Antibody variants against a thymidylate kinase-like protein

The target is a thymidylate kinase-like domain-containing protein from the Parcubacteria group.

Target sequence: MLIVIDGIDGTGKTTQTEYLIKNLKKAGYAVETLDFPHYQNFFGQMVRQYLAGEFGNIDQVDPHLATMLYALDRWQTKNKIQKWLKQKKVVVLARYTTANLIHQAIKVPASKRADFQNWIENLEYEILGLPKPDLVVCLYLPARMAYTLITKRGRPKDIHEADIMHLNAAANQALKLCRQHKTWRLLRCHRGNTILSREEVAKQLWRLTAPFI

Starting antibody Fv, numbered sequentially along each chain: VH: DVQLQESGPSLVKPSQTLSLTCSVTGDSVSSGSWSWIRKFPGNRLEYMGYVSKYGYIDYNPSLKSRISITRDTSKNQYYLDLNSVTTEDTATYYCANYPLAYWGQGTLVTVSA VL: DIVLTQSPATLSVTPGNSVSLSCRASQSEDIEVHWYQQKSHESPRLLIKFTIFLQSGIPSRFSGSGSGTDFTLSINSVETEDFGMYFCQQINDDPYTFGGGTKLEIK

Computed backbone of the complex, before any changes:
């Protein structure tokens, strides 16, 4: 069983992944997890160099190149993930191929995004042979709420437009992907204008995942 | 401060190509994304398209057969070409950063025989 | 395409009074909007970003609110320099469409 927790920054992906792993272990399941990028590996080191600007300004690097670097980093762990799945373990990832589908795809115009998504999926699942997730849970907040949590200032007077623009594009892409894929589920981390507690989100995450185990 | 300024003809004949230039100062054309918007008589705004910082182009589908947006990073300019114009293309044309708030002053282009 | 419907088309107000301008999106999903002011013979001026954030240099009498598909620009104590056209723009999907505008005029 391969479960992926993804979503935009500010939604608490790491915290919610930890809660889910704890709950799965309490329920008696053997659980494995990995962090991506895996910076100790060769391609994880290439991702670090990309992020440090060694391939030029990050904003100028073609999103196909960035996509390939992240995909190859995951490819280095493919056999380990496949082994765990054959052993009937529950594998929980806090980002996977889903991060490319959200964060790299938004770098191309919306009219070209479907083709870019198809290219990403072909690269990751068909060419590189990475296992497809059985369930993807996207943690969702409206961009203005996610931005507020990241800045911890409520309603800042002087917002950094590039940061909130990125959050908005990523949030919209996650919504679209959840509509396009039967294995993707949206988990709203808010109710109206109220942000849910970590415990409430963890409870909802458990409800979403328990039927698939 | 980022400043944008449109330049080009104020009168274009039907069936010709409307060509406009946007000159950008205070930022590099290669580091941002840049758009064209037009305002028709009667105060209706239409988003026309943009060029991304990566060089990708996207057009409003209603214009996609007639529109071309290009850039020249060495001149710090980007361009609009609108082919086969009619009197319905009479509008004030604005260049602006994508998708936010720096706008040029606008240039009125009249399409008339 | 996401259609934005602004109402009313024209709003007459006496300076000193407060007004609210409406923008409604055709899509039922969460939408973010920008608000612009355009005075005669001027370029559009950004007032509000991402539904609620006031642009630097814009007076605090302007505010944005709303969620889902229903959005409001509020002007407390309208001043004579506030008369002109007001547009909303959705920033969720290409093409980033504008509303039809509301004309704010002196009563």
């Amino acid at each position: 069983m391969l479960i992926v927790i993804d979503g935009i920054d500010g939604t608490g992906k790491t915290t919610q992944t930890e809660y889910l792993i704890k709950n799965l272990k309490k329920a008696g399941y053997a659980v494995e997890t990995l962090d991506f990028p895996h910076y100790q590996n060769f391609f994880g080191q290439m991702v670090r160099q990309y992020l440090a600007g060694e391939f030029g300004n990050i904003d100028q690097v073609d999103p196909h190149l960035a996509t390939m670097l992240y995909a190859l980093d995951r490819w280095q762990t493919k056999n380990k993930i496949q082994k765990w799945l054959k052993q009937k373990k529950v594998v929980v990832l806090a980002r996977y191929t889903t991060a490319n589908l959200i964060h790299q795809a938004i770098k191309v115009p919306a009219s070209k995004r479907a083709d870019f998504q198809n290219w990403i999926e072909n690269l990751e699942y068909e060419i590189l042979g990475l296992p497809k997730p059985d369930l993807v849970v996207c943690l969702y907040l409206p961009a203005r709420m996610a931005y507020t949590l990241i800045t911890k200032r409520g309603r800042p007077k002087d917002i950094h437009e590039a940061d909130i623009m990125h959050l908005n594009a990523a949030a919209n892409q996650a919504l679209k992907l959840c509509r396009q894929h039967k294995t993707w589920r949206l988990l709203r981390c808010h109710r109206g204008n109220t942000i849910l507690s970590r415990e409430e989100v963890a409870k909802q995450l458990w409800r979403l995942t328990a039927p698939f185990i | 401060d980022v400043q944008l300024q449109e330049s080009g003809p104020s009168l274009v004949k039907p069936s010709q190509t409307l060509s406009l230039t946007c000159s950008v100062t205070g930022d590099s054309v290669s580091s941002g994304s840049w758009s064209w918007i037009r305002k028709f008589p009667g105060n209706r705004l239409e988003y026309m398209g943009y060029v991304s910082k990566y060089g990708y182009i996207d057009y409003n589908p209603s214009l996609k057969s007639r529109i071309s947006i290009t850039r020249d990073t060495s001149k710090n300019q980007y361009y609009l070409d609108l082919n086969s114009v009619t009197t319905e293309d009479t509008a004030t044309y604005y260049c602006a950063n994508y998708p936010l708030a720096y706008w040029g002053q606008g240039t009125l282009v009249t399409v008339s025989a | 395409d996401i259609v934005l419907t602004q109402s009313p088309a024209t709003l007459s107000v006496t300076p000193g009074n407060s007004v609210s301008l409406s923008c409604r999106a055709s899509q039922s999903e969460d939408i973010e909007v920008h608000w612009y002011q355009q005075k005669s013979h001027e370029s559009p001026r950004l007032l509000i970003k991402f539904t609620i954030f006031l642009q630097s240099g814009i007076p605090s009498r302007f505010s944005g609110s709303g969620s889902g598909t229903d959005f409001t620009l509020s002007i407390n104590s309208v001043e004579t320099e506030d008369f002109g056209m007001y547009f909303c723009q959705q920033i969720n999907d290409d093409p980033y469409t504008f509303g039809g505008g509301t004309k704010l005029e002196i009563k």

Every structure and binding outcome here is computed rather than measured.

1. Q: Is the predicted effect of light Ile91→Leu on affinity enhancing, neutral or detrimental? A: Enhancing, and this variant becomes the baseline. In CDR-L3, Ile91 makes a backbone hydrogen bond to target Asn168, whereas leucine only grazes that residue. Heavy Ser30 also loses its backbone bond to target Gln60, and heavy Tyr54 its packing on target Val61 and Pro63. These losses do not explain the improvement.

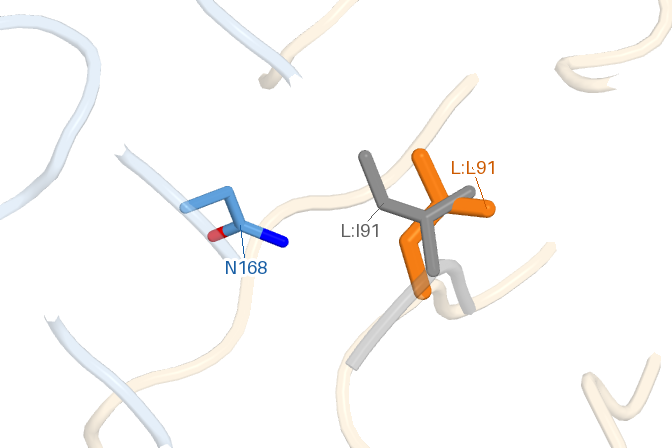
Light Ile91→Leu beside target Asn168, with the old side chain gray, the new one orange and target residues blue. Throughout, dashed lines are the polar contacts of just the one model drawn; the text counts only contacts that most of the models share.

2. Q: Is the heavy Ala101→Ser variant predicted to bind worse than the baseline? A: No, it is about equivalent, and the baseline stays. Alanine in CDR-H3 only brushes target Glu161, while serine hydrogen-bonds to it. Heavy Tyr50 gains packing on target Pro109, but light Asp30 loses packing on target Tyr140. The new bond may simply repay the cost of taking polar groups out of water.

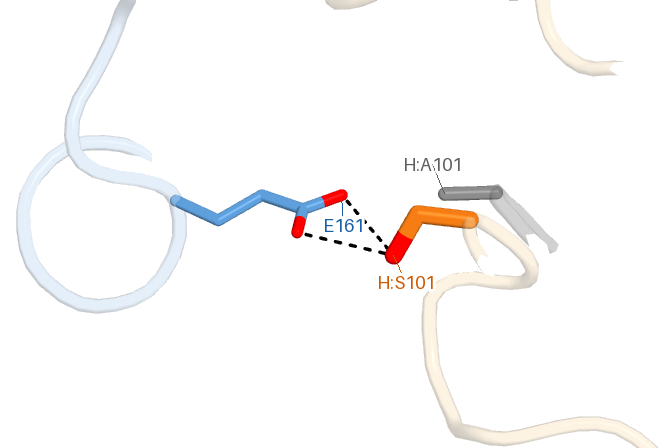
Heavy Ala101→Ser beside target Glu161.

3. Q: In short, what is the expected effect of heavy Tyr54→Asn/light Thr51→His on binding? A: It is expected to diminish binding greatly, and the baseline stays. Heavy Tyr54, in CDR-H2, hydrogen-bonds to the backbone of target Asp59 and packs on target Asp59 and Gln60. Light Thr51, in CDR-L2, has only marginal contact with target Arg144. The variant cannot be placed reliably on the target, so its contacts are unknown. Losing the aromatic ring or crowding the arginine could be responsible.

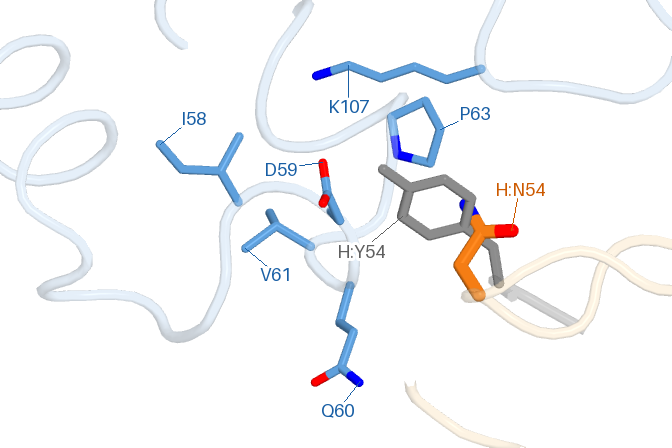
Heavy Tyr54→Asn with target Asp59, Gln60, Val61 and Pro63.

4. Q: How would you classify the predicted effect of heavy Tyr54→Ala/light Asp30→Gly/light Phe53→Trp on affinity? A: Detrimental, so none is kept. Alanine gives up the tyrosine's hydrogen bond and packing. Glycine in CDR-L1 gives up a salt bridge to target Arg188, along with a hydrogen bond and packing with target Tyr140, although light Glu29 picks up a bridge to that arginine. Tryptophan in CDR-L2 still rests on target Arg144, Ile159 and Ile164, trading target Pro156 for Tyr147. The two truncations are the likelier cause, but neither is isolated.

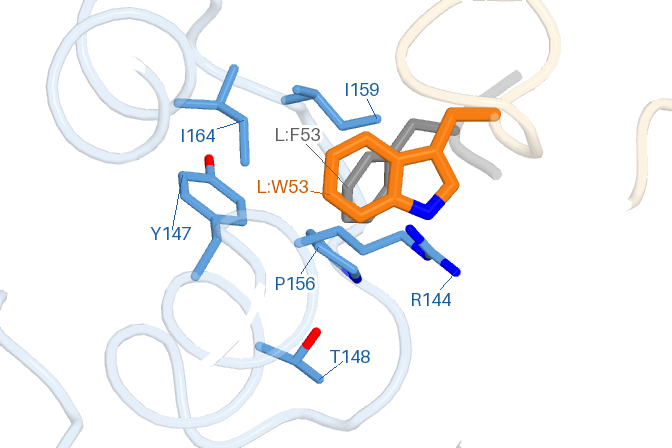
Light Phe53→Trp with target Arg144, Tyr147, Pro156, Ile159 and Ile164.

5. Q: Is the heavy Tyr56→Trp/light Glu32→Ser/light Ile52→Glu variant predicted to bind worse than the baseline? A: Yes, far worse, and it is discarded. In the baseline, heavy Tyr56 in CDR-H2 hydrogen-bonds to target Asp62 and lies against target Pro63, Val108 and Pro109. Light Glu32 in CDR-L1 forms a salt bridge with target Arg144, on which both it and light Ile52 in CDR-L2 pack. No trustworthy model of the new complex emerges. Tryptophan lacks the hydroxyl and serine the charge, so two anchors may be disturbed at once.

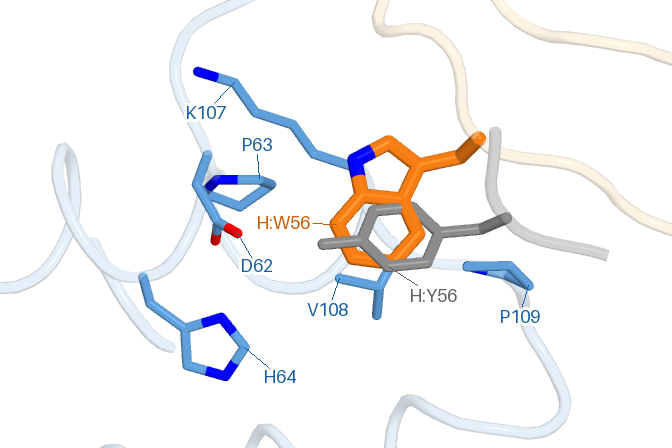
Heavy Tyr56→Trp with target Asp62, Pro63, Val108 and Pro109.

6. Q: Briefly, what should heavy Tyr54→His do to binding? A: It is expected to diminish binding, and tyrosine stays. Histidine preserves the hydrogen bond to the backbone of target Asp59 and the packing on target Gln60, but no longer packs on Asp59. Light Asn92 gains packing on target Asn172. This lone replacement suggests that the larger ring matters beyond the hydrogen bond, consistent with the asparagine and alanine variants.

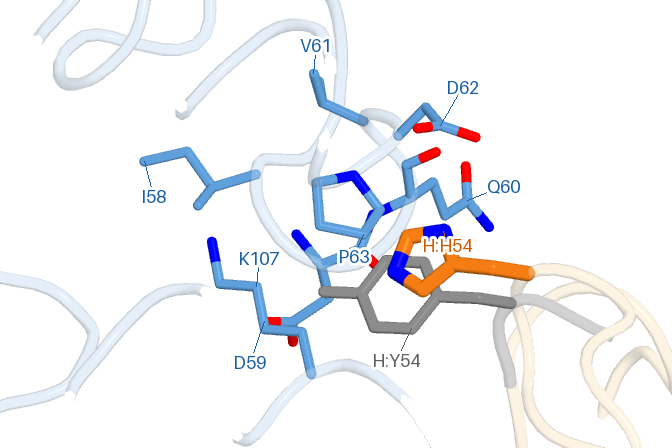
Heavy Tyr54→His with target Asp59, Gln60, Val61 and Pro63.

7. Q: Is the predicted effect of heavy Ser52→Asn/light Ile31→Pro on affinity enhancing, neutral or detrimental? A: Enhancing, and both enter the baseline. Heavy Ser52 in CDR-H2 has no stable contact, while the longer asparagine hydrogen-bonds to the backbone of target Lys107. Nearby, heavy Tyr54 gains packing on target Val61, Pro63 and Lys107. Proline in CDR-L1 drops a faint contact with target Arg144, and light Asp30 stops packing on target Tyr140. A better-seated CDR-H2 is a plausible reason, though proline could contribute by stiffening its loop.

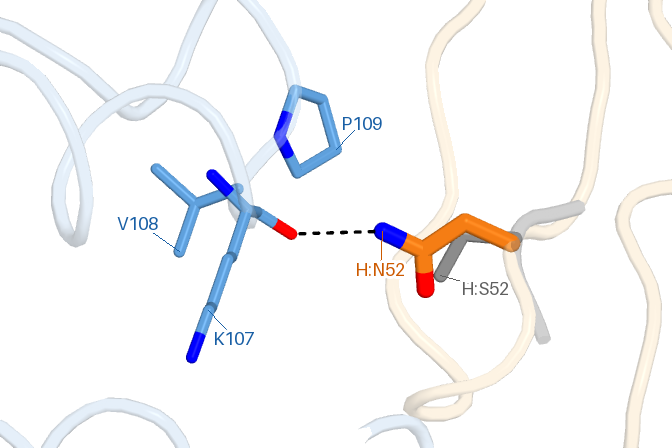
Heavy Ser52→Asn with target Lys107, Val108 and Pro109.

8. Q: Is the heavy Tyr50→Arg/light Phe53→Leu variant predicted to bind worse than the baseline? A: Yes, far worse, so neither is kept. Heavy Tyr50 in CDR-H2 grazes target Pro109, and arginine finds no lasting partner. Light Phe53 covers target Arg144, Tyr147 and Ile164, whereas leucine retains only Tyr147. Light Leu91 gains a backbone bond to target Asn168, but heavy Tyr54 loses target Val61 and Pro63, and heavy Asp58 its hydrogen bond to target Ser111. Both a smaller hydrophobic surface and an unpartnered charge may hurt.

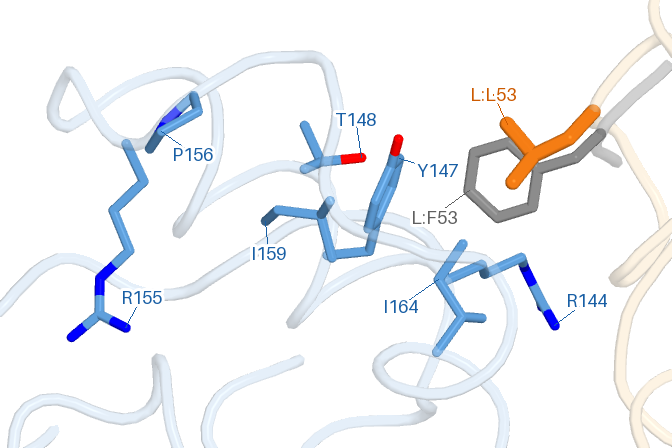
Light Phe53→Leu with target Arg144, Tyr147 and Ile164.

9. Q: In short, what is the expected effect of heavy Tyr50→Leu/light Asp30→Tyr on binding? A: It is expected to diminish binding, and the baseline stays. Leucine loses the slight touch on target Pro109. Light Asp30 packs on target Pro142 and pairs with target Arg188, while tyrosine merely brushes target Lys176. As with glycine at this position, losing the acid is a likely cost, though again it is not the only change.

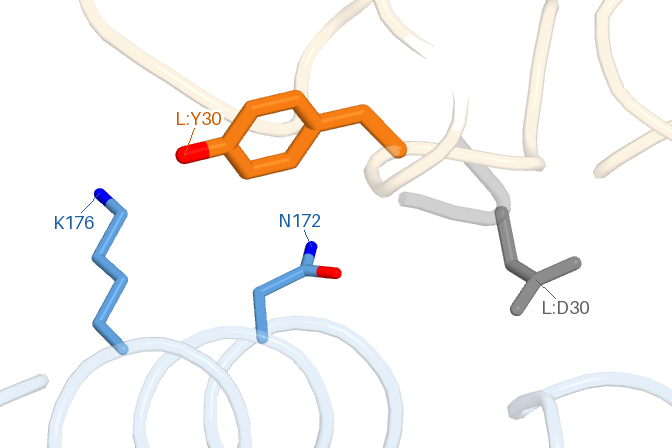
Light Asp30→Tyr near target Asn172 and Lys176, with the old binder laid onto the new pose.

10. Q: How would you classify the predicted effect of heavy Tyr50→Arg/heavy Pro99→Ser on affinity? A: Detrimental, and the pair is discarded. Pro99 in CDR-H3 packs on target Met165, but neither new residue holds a steady contact. As in variant 8, heavy Asp58 loses its bond to target Ser111 and light Leu91 gains one to target Asn168. The repetition suggests that arginine unsettles its surroundings, although the lost proline packing could also count.

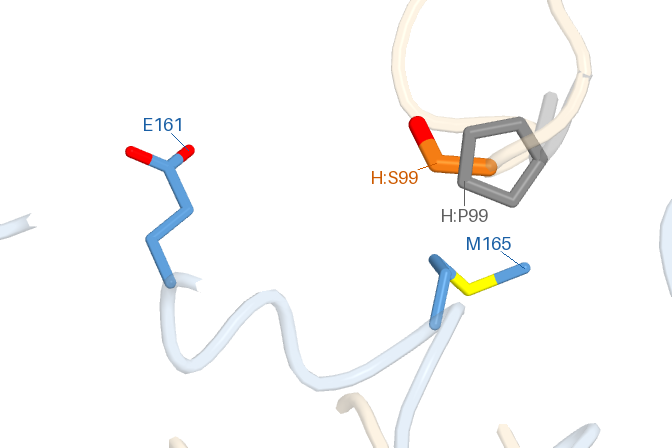
Heavy Pro99→Ser with target Glu161 and Met165.

11. Q: Is the light Ile52→Val/light Asp94→Asn variant predicted to bind worse than the baseline? A: Yes, far worse, and the baseline stays. Valine packs on target Arg144, as isoleucine does. Asp94 in CDR-L3 just reaches target Ala110, while asparagine has no persistent contact. Light Glu32 also loses a hydrogen bond to the backbone of target Ala143. Removing a negative charge near a basic stretch of the target may matter, but these small contact changes hardly account for so large a drop.

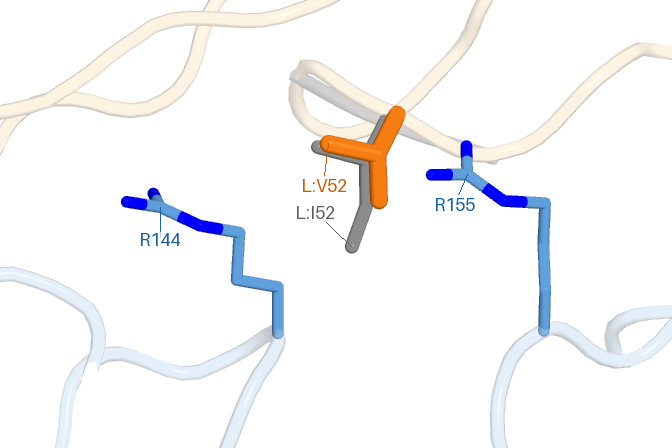
Light Ile52→Val with target Arg144 and Arg155.

12. Q: Briefly, what should heavy Tyr50→Phe/light Ile52→Leu do to binding? A: The pair is expected to diminish binding and is not kept. Phenylalanine grazes target Pro109 just as tyrosine does, and leucine still packs on target Arg144. Light Leu91 even gains a backbone bond to target Asn168. The contacts leave this outcome unexplained, though the missing hydroxyl or altered branching might affect loop shape.

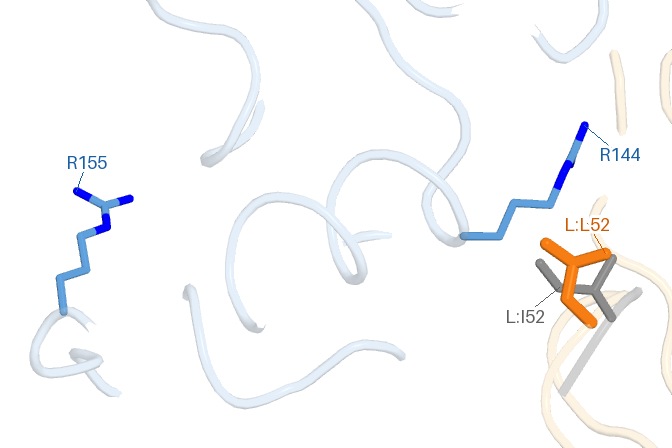
Light Ile52→Leu with target Arg144 and Arg155.

13. Q: Is the predicted effect of heavy Pro99→Ser/light Thr51→Val on affinity enhancing, neutral or detrimental? A: Enhancing, and both join the baseline. Serine has less contact with target Met165 than proline, and valine packs on target Arg144 as threonine does. Elsewhere, heavy Tyr50 settles on target Pro109, the heavy Ile57 backbone bonds to target Lys112, and light Asp30 bonds to target Tyr140. Light Ile52 loses its packing on target Arg144, and light Asn92 a bond to target Asn172. The benefit may come from a shift across the interface. Serine's presence here also points toward heavy Arg50 as the liability in variant 10.

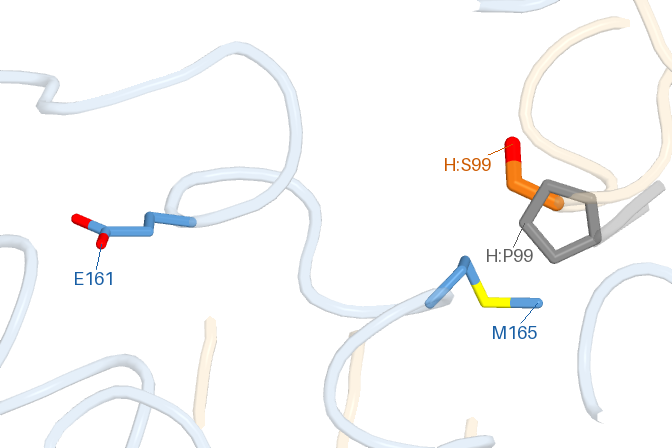
Heavy Pro99→Ser beside target Glu161 and Met165.

14. Q: Is the heavy Ile57→Thr/heavy Asp58→Gly/light Asp94→Glu variant predicted to bind worse than the baseline? A: No, it is better, and all three are carried forward. In CDR-H2, threonine keeps the backbone bond to target Lys112, while glycine surrenders the packing on target Pro109 and the bond to target Ser111. Light Asp94 only skims target Ala110, but glutamate packs on it, bonds to its backbone and forms a salt bridge with target Arg113. Light Asn92 regains its bond to target Asn172, while light Leu91 loses packing on target Met165. The acid's longer reach probably helps, though it is not tested alone.

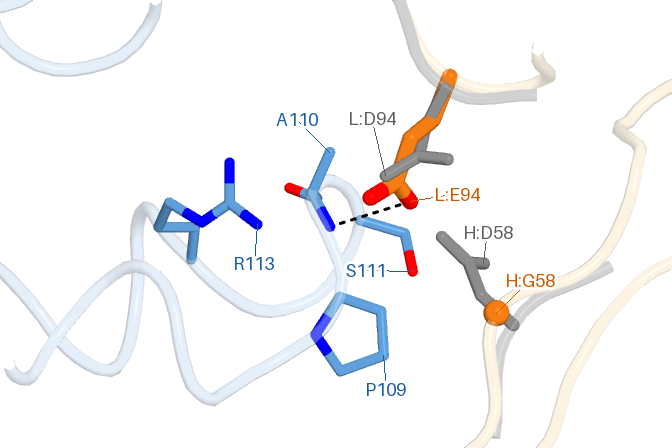
Light Asp94→Glu/heavy Asp58→Gly with target Pro109, Ala110, Ser111 and Arg113.

15. Q: In short, what is the expected effect of heavy Asn52→Met/light Val51→Asp on binding? A: It is expected to diminish binding greatly, and the baseline stays. Methionine exchanges the hydrogen bond to the backbone of target Lys107 for packing on target Lys107, Val108 and Pro109. Aspartate keeps valine's packing on target Arg144 and adds a salt bridge. Light Leu91 gains packing on target Met165 but loses its backbone bond to target Asn172, and light Glu94 loses its bridge to target Arg113. The new contacts apparently cannot replace the lost polar ones, and a further acid may compete with light Glu32.

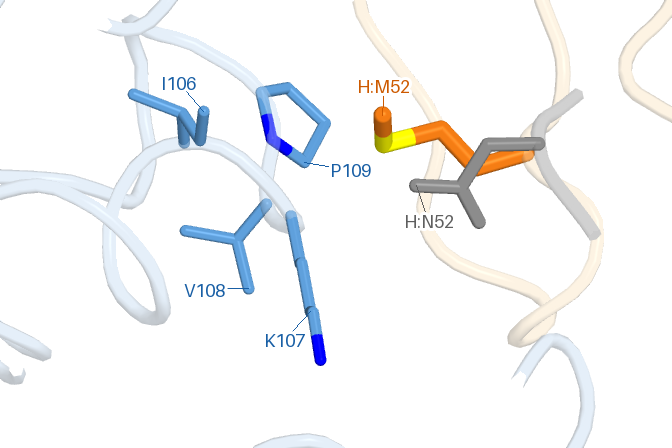
Heavy Asn52→Met with target Ile106, Lys107, Val108 and Pro109.

16. Q: How would you classify the predicted effect of light Val51→Thr/light Asn92→Ser on affinity? A: Neutral, so the baseline stays. Threonine packs on target Arg144 like the similarly shaped valine. Serine in CDR-L3 keeps the backbone hydrogen bond to target Asn172 but loses asparagine's side-chain bond, and light Glu32 gains packing on target Ala143. Both positions seem to tolerate these modest changes, unless their effects cancel.

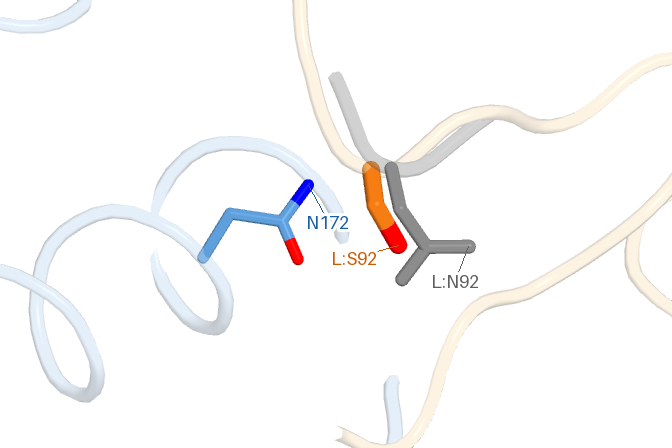
Light Asn92→Ser beside target Asn172.

The best design is variant 14, predicted to bind far better than the start, with a confidently modelled interface. It carries heavy Ser52→Asn/Ile57→Thr/Asp58→Gly/Pro99→Ser and light Ile31→Pro/Thr51→Val/Ile91→Leu/Asp94→Glu.

Final sequence: VH: DVQLQESGPSLVKPSQTLSLTCSVTGDSVSSGSWSWIRKFPGNRLEYMGYVNKYGYTGYNPSLKSRISITRDTSKNQYYLDLNSVTTEDTATYYCANYSLAYWGQGTLVTVSA VL: DIVLTQSPATLSVTPGNSVSLSCRASQSEDPEVHWYQQKSHESPRLLIKFVIFLQSGIPSRFSGSGSGTDFTLSINSVETEDFGMYFCQQLNDEPYTFGGGTKLEIK

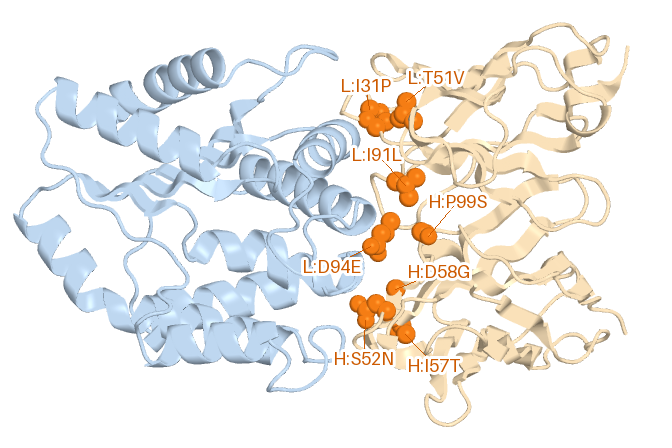
The whole final complex, with the target pale blue, the binder pale orange and side chains that differ from the start as orange spheres.

On the heavy chain, the predictions favor tyrosines at 50, 54 and 56, lying against the target loops around Asp59 and Pro109. They also favor Asn52 as a hydrogen-bond partner for the backbone of target Lys107. Heavy Lys53 pairs with target Asp59, though it is never varied.

On the light chain, they favor acids that reach target arginines: Asp30 for Arg188, Glu32 for Arg144 and Glu94 for Arg113. They also favor an aromatic ring at 53 over target Arg144, Tyr147 and Ile164, a small neutral residue at 51, and leucine at 91, whose backbone bonds to target Asn168 and Asn172.

The predictions argue against shrinking heavy Tyr54 or light Phe53, removing those acids, replacing heavy Tyr50 or light Ile52, and putting methionine at heavy 52 or aspartate at light 51. Only the preferences at heavy 54 and light 91 are backed by lone replacements; the rest are inferred from combinations.